The target was a dirigent protein from Paniceae.

Target sequence: MLNDLANFEAAAVAAPAEYRRFTFRDLYMRRTYRGPGANQVVVVNQSGGAAAGNCYGLGATVVHNWAIYDGPGPEAKLVARARGLHIDTTGAGLFYNTFCLMFEHGRFKGSTLQAMGVAPNLDDEYSIVGGSGEFALANGVVNRVVYSREGNTDIDRLTVKGFIPIMRDLHVSS

Starting nanobody, numbered sequentially along the chain: EVQLVESGGGVVQPGGSLRLSCVASRIIFSKTQMAWYRQTPGNQRDWLATINALGRTAYADSVKGRFTVSRDNAKNTVYLQMNSLRPEDTALYYCRDEFQGYWGQGTLVTVSS

Folding the sequences together gives this model.
């Protein structure tokens, strides 16, 4: 790696801010390609329209509303959704993914985490680049690993780790 | 409209070999990641091998060294070469387009003495 290619300089800063760490482990994201419960749709198809449902090729774009459960089985409860899109940026299936992780239930209902990154489709990691509500100014990562592949539904296990600044306003309203 | 058609399954003795093929149609085969899975009754489909668009491969520990995945983009075909077959390899074998989540119908492999 050439130093001039990075053209990067870093300096330490005094970092007096305090942060609260958060972790969500063992979340299960269901991605259903088609049929009942489908939660993604191809909106830009790069096959020239020849094959329905193609979601790859440079510029291929898929909108998703993936469901996130607290377990992998039928008794699991919906806790959040990953809403966004993913785009093939290389023509070889290296998808750029961006989504809002929106909590649907519990204490964090209505709060969001904003995630993005390149997803090579096996195990991957997305950056948390912000949030809203209880996660205002959040930074962190979402790790994704394969849990199961069956029928029209893929299940991935997610681990979410991050931090938010400690702000006085977060404790005032109660 | 997308079709993945497996073939090459059959009955074979322990220690034998089979080559499975999966011919794809109405997909952009050269740009997708293909995989092989197998399933026994009452169980989830088990991942066996993956080959990405650049030709890189990965294998489950249970088949590493015995199975080889390859692809021929000119024929829209992915292959699974299975060597040193064992009775526990008896299963329905599926190919899959990993990016779009399409499955083939499966081809049966029976390894029996």
């Amino acid at each position: 790696m050439l130093n001039d290619l990075a053209n990067f300089e870093a300096a330490a800063v005094a970092a007096p801010a305090e942060y609260r760490r958060f972790t969500f482990r063992d979340l299960y994201m269901r991605r259903t390609y088609r049929g009942p419960g489908a939660n993604q749709v191809v909106v830009v198809n790069q096959s020239g329209g020849a094959a329905a449902g193609n979601c790859y090729g440079l510029g291929a774009t898929v909108v998703h509303n993936w469901a996130i459960y607290d377990g992998p089985g039928p008794e699991a409860k919906l806790v959040a959704r990953a809403r966004g899109l993913h785009i093939d940026t290389t023509g070889a299936g290296l998808f750029y993914n961006t989504f809002c992780l929106m909590f649907e239930h519990g204490r964090f209902k209505g709060s969001t985490l904003q995630a993005m990154g390149v997803a090579p489709n096996l195990d991957d990691e997305y950056s948390i680049v912000g949030g809203s509500g209880e996660f205002a100014l959040a930074n962190g990562v979402v790790n994704r690993v394969v849990y199961s592949r069956e029928g029209n539904t893929d299940i991935d296990r997610l681990t979410v780790k991050g931090f938010i600044p400690i702000m006085r306003d977060l404790h005032v309203s109660s | 409209e997308v079709q993945l058609v497996e073939s090459g399954g059959g009955v074979v003795q322990p220690g034998g070999s089979l080559r499975l093929s999966c011919v794809a149609s109405r997909i952009i085969f050269s740009k997708t990641q293909m995989a092989w899975y197998r399933q026994t009754p009452g169980n989830q489909r088990d991942w066996l091998a993956t080959i990405n668009a650049l030709g890189r491969t990965a294998y489950a520990d249970s088949v590493k060294g015995r199975f080889t995945v390859s692809r021929d983009n000119a024929k829209n075909t992915v292959y699974l070469q299975m060597n040193s077959l064992r009775p526990e390899d008896t299963a329905l074998y599926y190919c899959r387009d990993e990016f779009q989540g399409y499955w083939g119908q499966g081809t049966l492999v029976t390894v029996s003495s």

All structures were modeled, and every binding effect described is a prediction rather than a measurement.

## Mutant 1: R96K

R96K was predicted to weaken binding relative to the template, the best design so far. This CDR3 lysine kept the salt bridge to target D154 but lost arginine's packing against target R149. Arginine's flat guanidinium group may have suited that neighbor despite their like charges. R96 was retained.

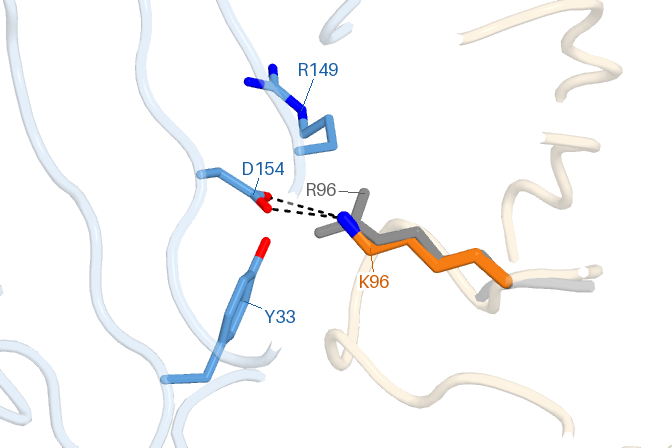
R96K near target Y33, R149 and D154, with the old side chain gray, the new one orange and target residues blue. Here and below, any dashes link polar atoms that lie close in one sampled model; only those that persist from model to model count as bonds in the text.

## Mutant 2: K31L

Carrying K31L in CDR1, the binder was predicted to attach more firmly. Leucine lost lysine's contact with target G91 but stayed against target Y56, whose ring plausibly favored an uncharged, hydrophobic partner. This mutant became the template.

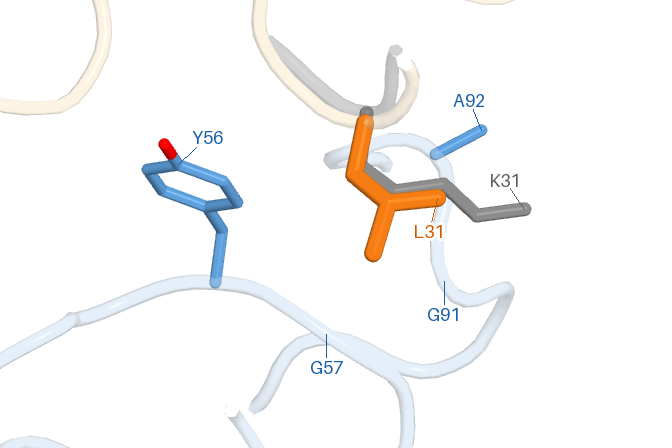
K31L beside target Y56, G57, G91 and A92.

## Mutant 3: L54V and G101D

With L54V and G101D, binding was expected to fall sharply. Binder L54 in CDR2 had rested on target A92, while G101 in CDR3 had grazed target Y33, R34 and G151. The mutant could not be placed reliably, and the two effects could not be separated. Both mutations were discarded.

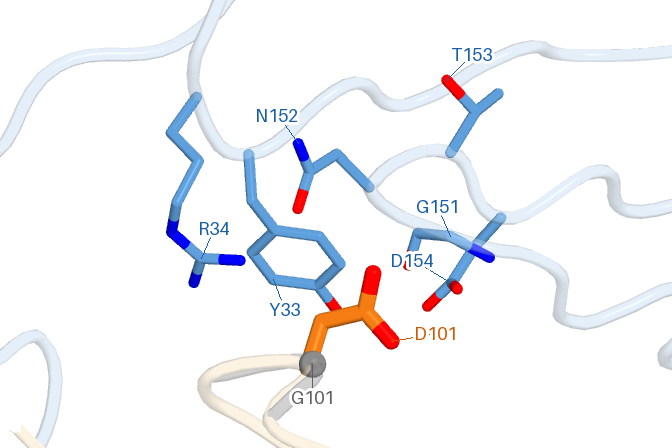
G101D laid onto the template's pose, near target Y33, R34, G151 and D154.

## Mutant 4: R96Y and F99L

R96Y with F99L was flagged for a large predicted affinity loss and dropped. No dependable pose emerged. Tyrosine could not supply R96's salt bridge to target D154, and leucine replaced a CDR3 ring that had touched target Y56, A92, G93, F95 and N121. Either change could have contributed.

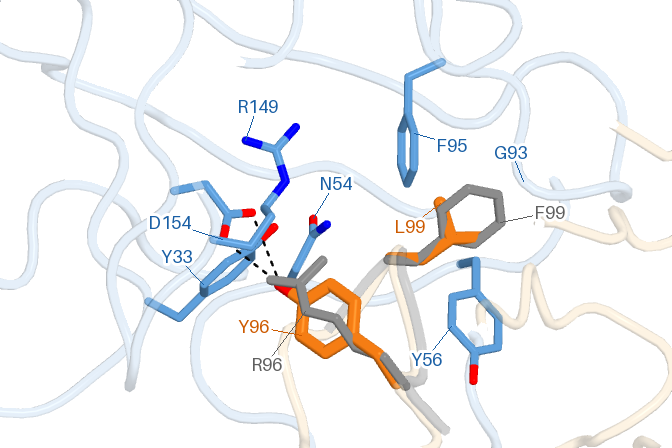
R96Y and F99L among target Y56, G93, F95, R149 and D154.

## Mutant 5: F99A

Carrying F99A, the binder was predicted to hold about as firmly as the template. Alanine still touched target Y56 and F95. The backbone at 99 and binder Q33 and D97 gained hydrogen bonds to Y56, while binder I28 and Q100 lost theirs. This rearrangement may have offset the missing ring. The template was unchanged.

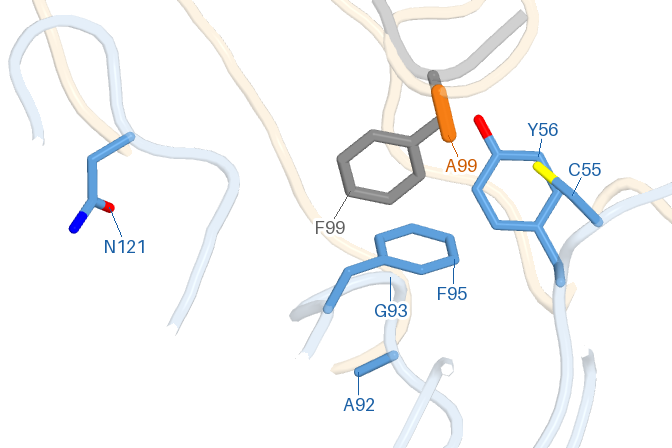
F99A near target Y56, A92, G93, F95 and N121.

## Mutant 6: I27F

With I27F, binding was expected to decrease greatly. The CDR1 isoleucine had only brushed target Y56. Phenylalanine reached target A50, while neighboring binder I28 lost its contact with target S47 and its backbone hydrogen bond to Y56. The rigid ring may have displaced the loop, although these changes hardly explained so large a drop. I27 was kept.

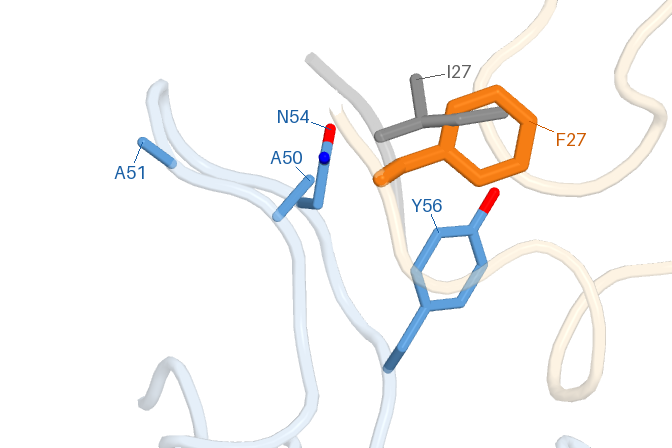
I27F beside target A50, A51, N54 and Y56.

## Mutant 7: I28A

I28A had little predicted effect on affinity and was not adopted. Alanine stayed against target Y56 but lost the backbone hydrogen bond to it, along with contacts to target S47 and N54. Binder D97 replaced Q100 as a hydrogen-bond partner of Y56. A large side chain at this CDR1 position thus appeared dispensable.

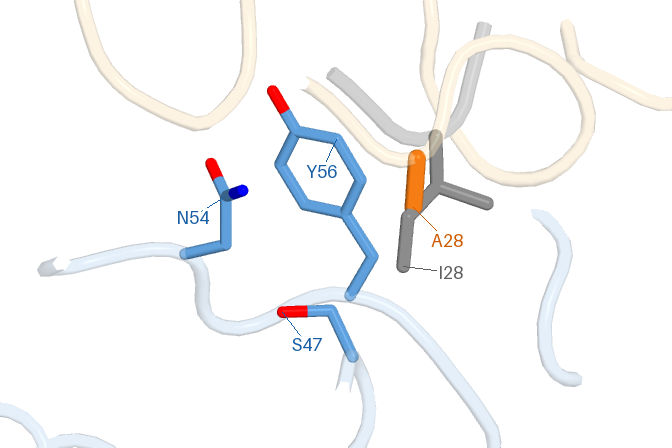
I28A near target S47, N54 and Y56.

## Mutant 8: L31P and Y102L

Carrying L31P and Y102L, the binder was predicted to attach far less firmly. Residue 31 moved from target Y56 to A92 and G93, and binder I28 also left Y56. In CDR3, L102 still touched target R34, as tyrosine had. Proline's constrained backbone may have reshaped CDR1, but neither mutation was isolated, and neither was kept.

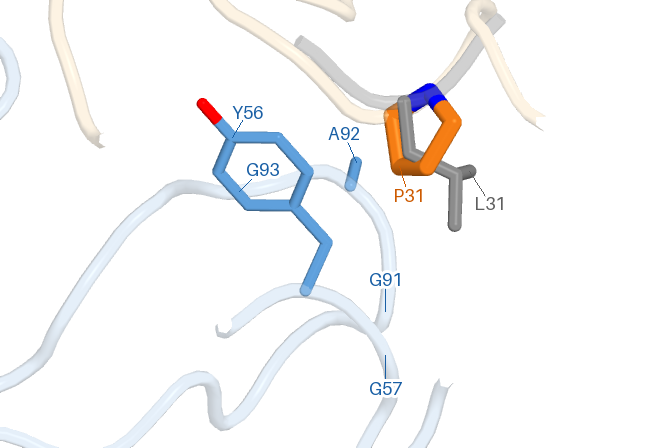
L31P near target Y56, G91, A92 and G93.

## Mutant 9: G101W

With G101W, binding was expected to drop steeply, and the model found no reliable pose. Glycine had lain close to target Y33, R34 and G151, where a bulky indole probably could not fit. The mutation was discarded.

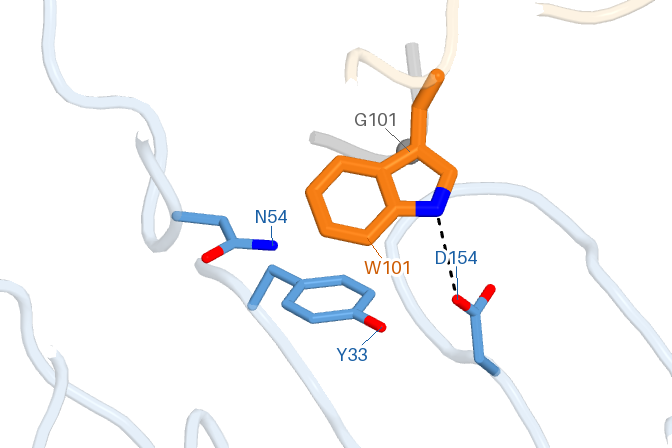
G101W near target Y33, N54 and D154.

## Mutant 10: Q100N

Q100N was flagged for a predicted affinity gain. This CDR3 residue kept its backbone hydrogen bond to target R34 and its packing against Y56, but traded a hydrogen bond to Y56 for one to the backbone of target C55. Binder D97 took up bonding to Y56. The shorter amide apparently fitted this loop better, and the mutant became the template.

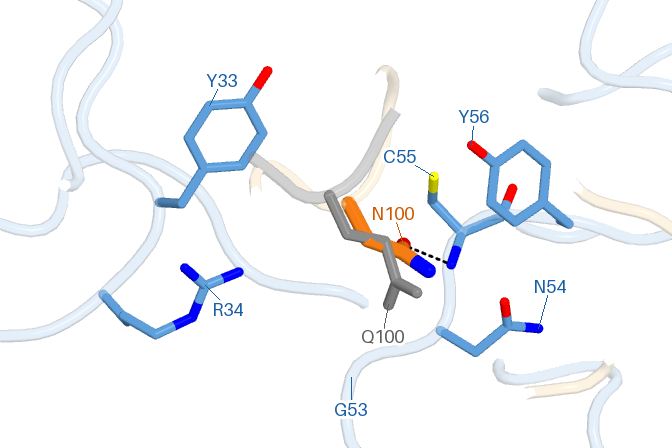
Q100N beside target R34, N54, C55 and Y56.

## Mutant 11: G101D

Carrying G101D alone, the binder was predicted to attach far more weakly. The template's G101 backbone had hydrogen-bonded to target R34, whereas the mutant had no credible pose. Crowding, perhaps worsened by repulsion from target D154, was a plausible cause. G101D could therefore have accounted for the result in mutant 3, and it was again dropped.

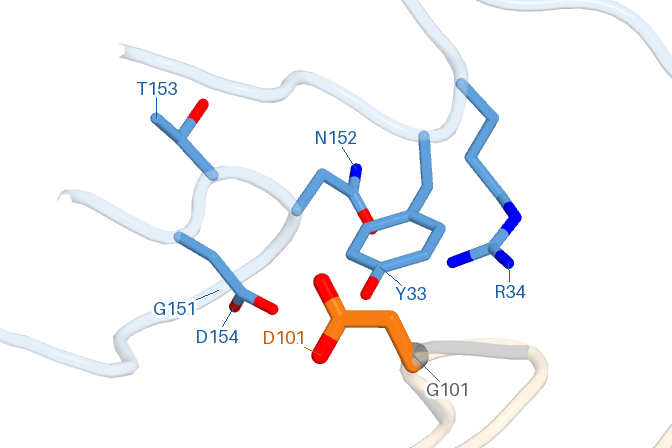
G101D laid onto the template's pose, near target Y33, R34, G151 and D154.

## Mutant 12: G101R

With G101R, binding was expected to decrease sharply. Again, no reliable pose preserved glycine's backbone bond to target R34. Similar results with acidic, basic and aromatic residues pointed to limited space more than to charge. G101 stayed.

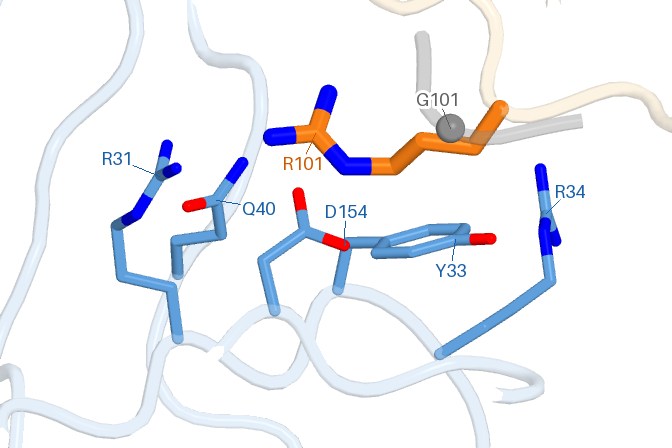
G101R near target R31, Y33, R34, Q40 and D154.

## Mutant 13: I27L and D97E

I27L with D97E gave a predicted affinity gain. L27 settled against target Y56, where isoleucine had made no steady contact, while E97 in CDR3 gave up aspartate's hydrogen bond and packing there. Binder I28, L54 and N100 gained contacts with target A51, A92 and C55, respectively. Added hydrophobic cover on Y56 may have helped, but the credit could not be divided. Both mutations entered the template.

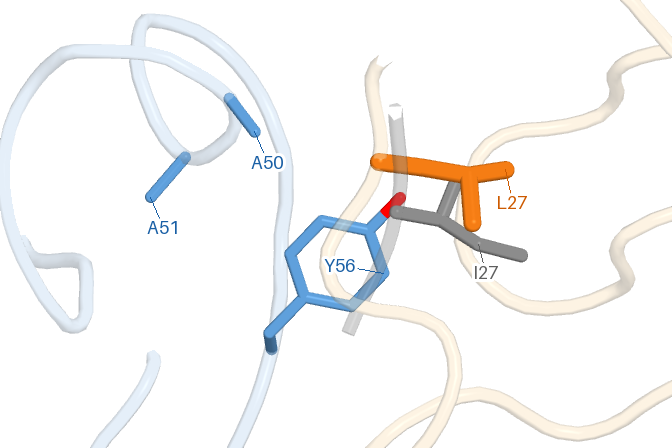
I27L beside target A50, A51 and Y56.

## Mutant 14: Y102M

Carrying Y102M, the binder was predicted to hold much less firmly. Methionine still touched target R34 but lost tyrosine's packing and hydrogen bond with target N54, and binder I28 slipped off target A51 and Y56. A ring with a polar tip seemed better able to bridge R34 and N54. Y102 was retained.

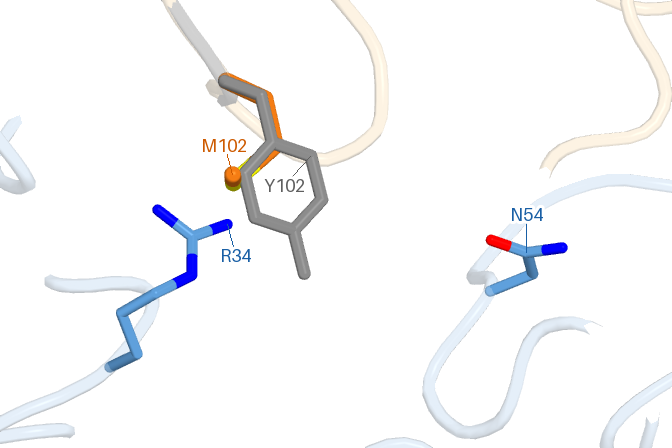
Y102M beside target R34 and N54.

## Mutant 15: N100Q

With the reversion N100Q, binding was expected to decrease. Glutamine kept the backbone bond to target R34 but lost the contacts with target N54 and C55, and binder Y102 also disengaged from N54. As in mutant 10, the shorter amide appeared to fit better, so N100 stayed.

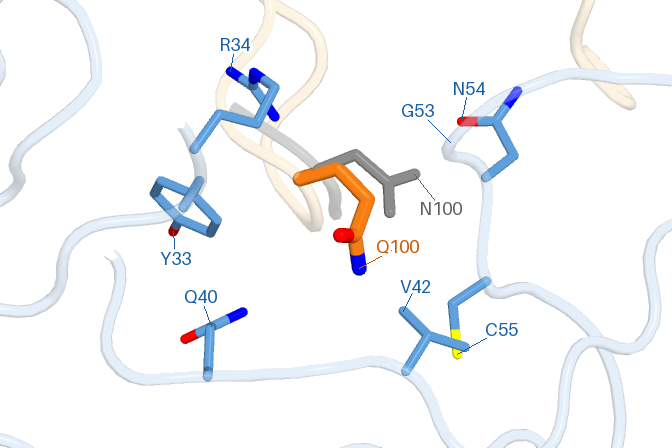
N100Q near target R34, G53, N54 and C55.

## Mutant 16: E97D and G101S

E97D with G101S left predicted affinity about level. D97 regained its hydrogen bond to target Y56. S101 kept the backbone bond to target R34, touched Y33 and hydrogen-bonded to the G151 backbone. Serine thus seemed small enough for the site, although opposing effects of the two mutations could not be excluded. Neither was adopted.

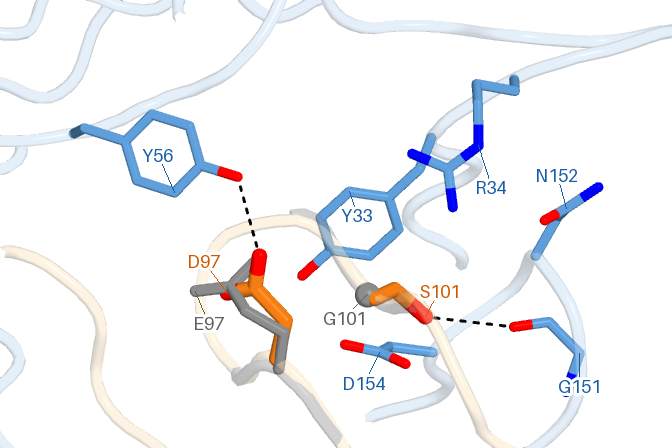
E97D and G101S among target Y33, R34, Y56, G151 and D154.

## Final design and target preferences

The best design was mutant 13, carrying I27L, K31L, D97E and Q100N. Its interface was modeled with confidence, and its predicted binding was far better than that of the starting nanobody.

Final sequence: EVQLVESGGGVVQPGGSLRLSCVASRLIFSLTQMAWYRQTPGNQRDWLATINALGRTAYADSVKGRFTVSRDNAKNTVYLQMNSLRPEDTALYYCREEFNGYWGQGTLVTVSS

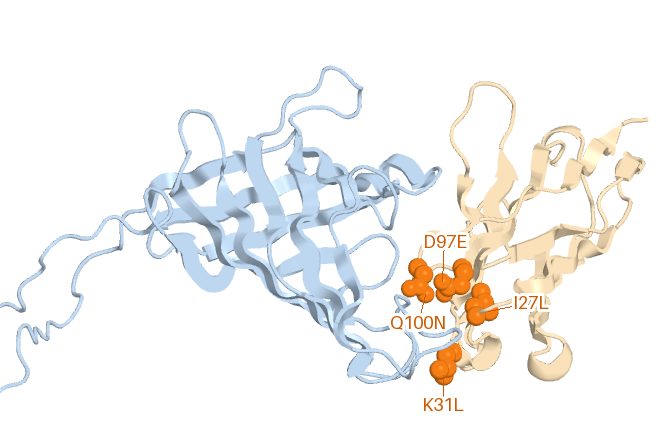
The final complex, with the target pale blue, the binder pale orange and side chains that differ from the start as orange spheres.

The predictions favored aliphatic side chains around target Y56, which was covered by binder L27, I28, L31 and T32. Leucine was preferred to lysine at 31, while leucine at 27 was tested only together with E97. Binder positions 28 and 99 each tolerated alanine.

In CDR3, the models favored arginine at 96 to pair with target D154, asparagine at 100 to reach the target C55 backbone, and tyrosine at 102 to span target R34 and N54. Position 101, whose backbone bonded to R34, suited glycine and possibly serine. Framework Y37 and W103 lay against target R149 but were never varied.

The predictions argued against large or charged residues at binder position 101, phenylalanine at 27, lysine at 96, glutamine at 100 and methionine at 102. The pairs R96Y with F99L and L31P with Y102L were also strongly disfavored.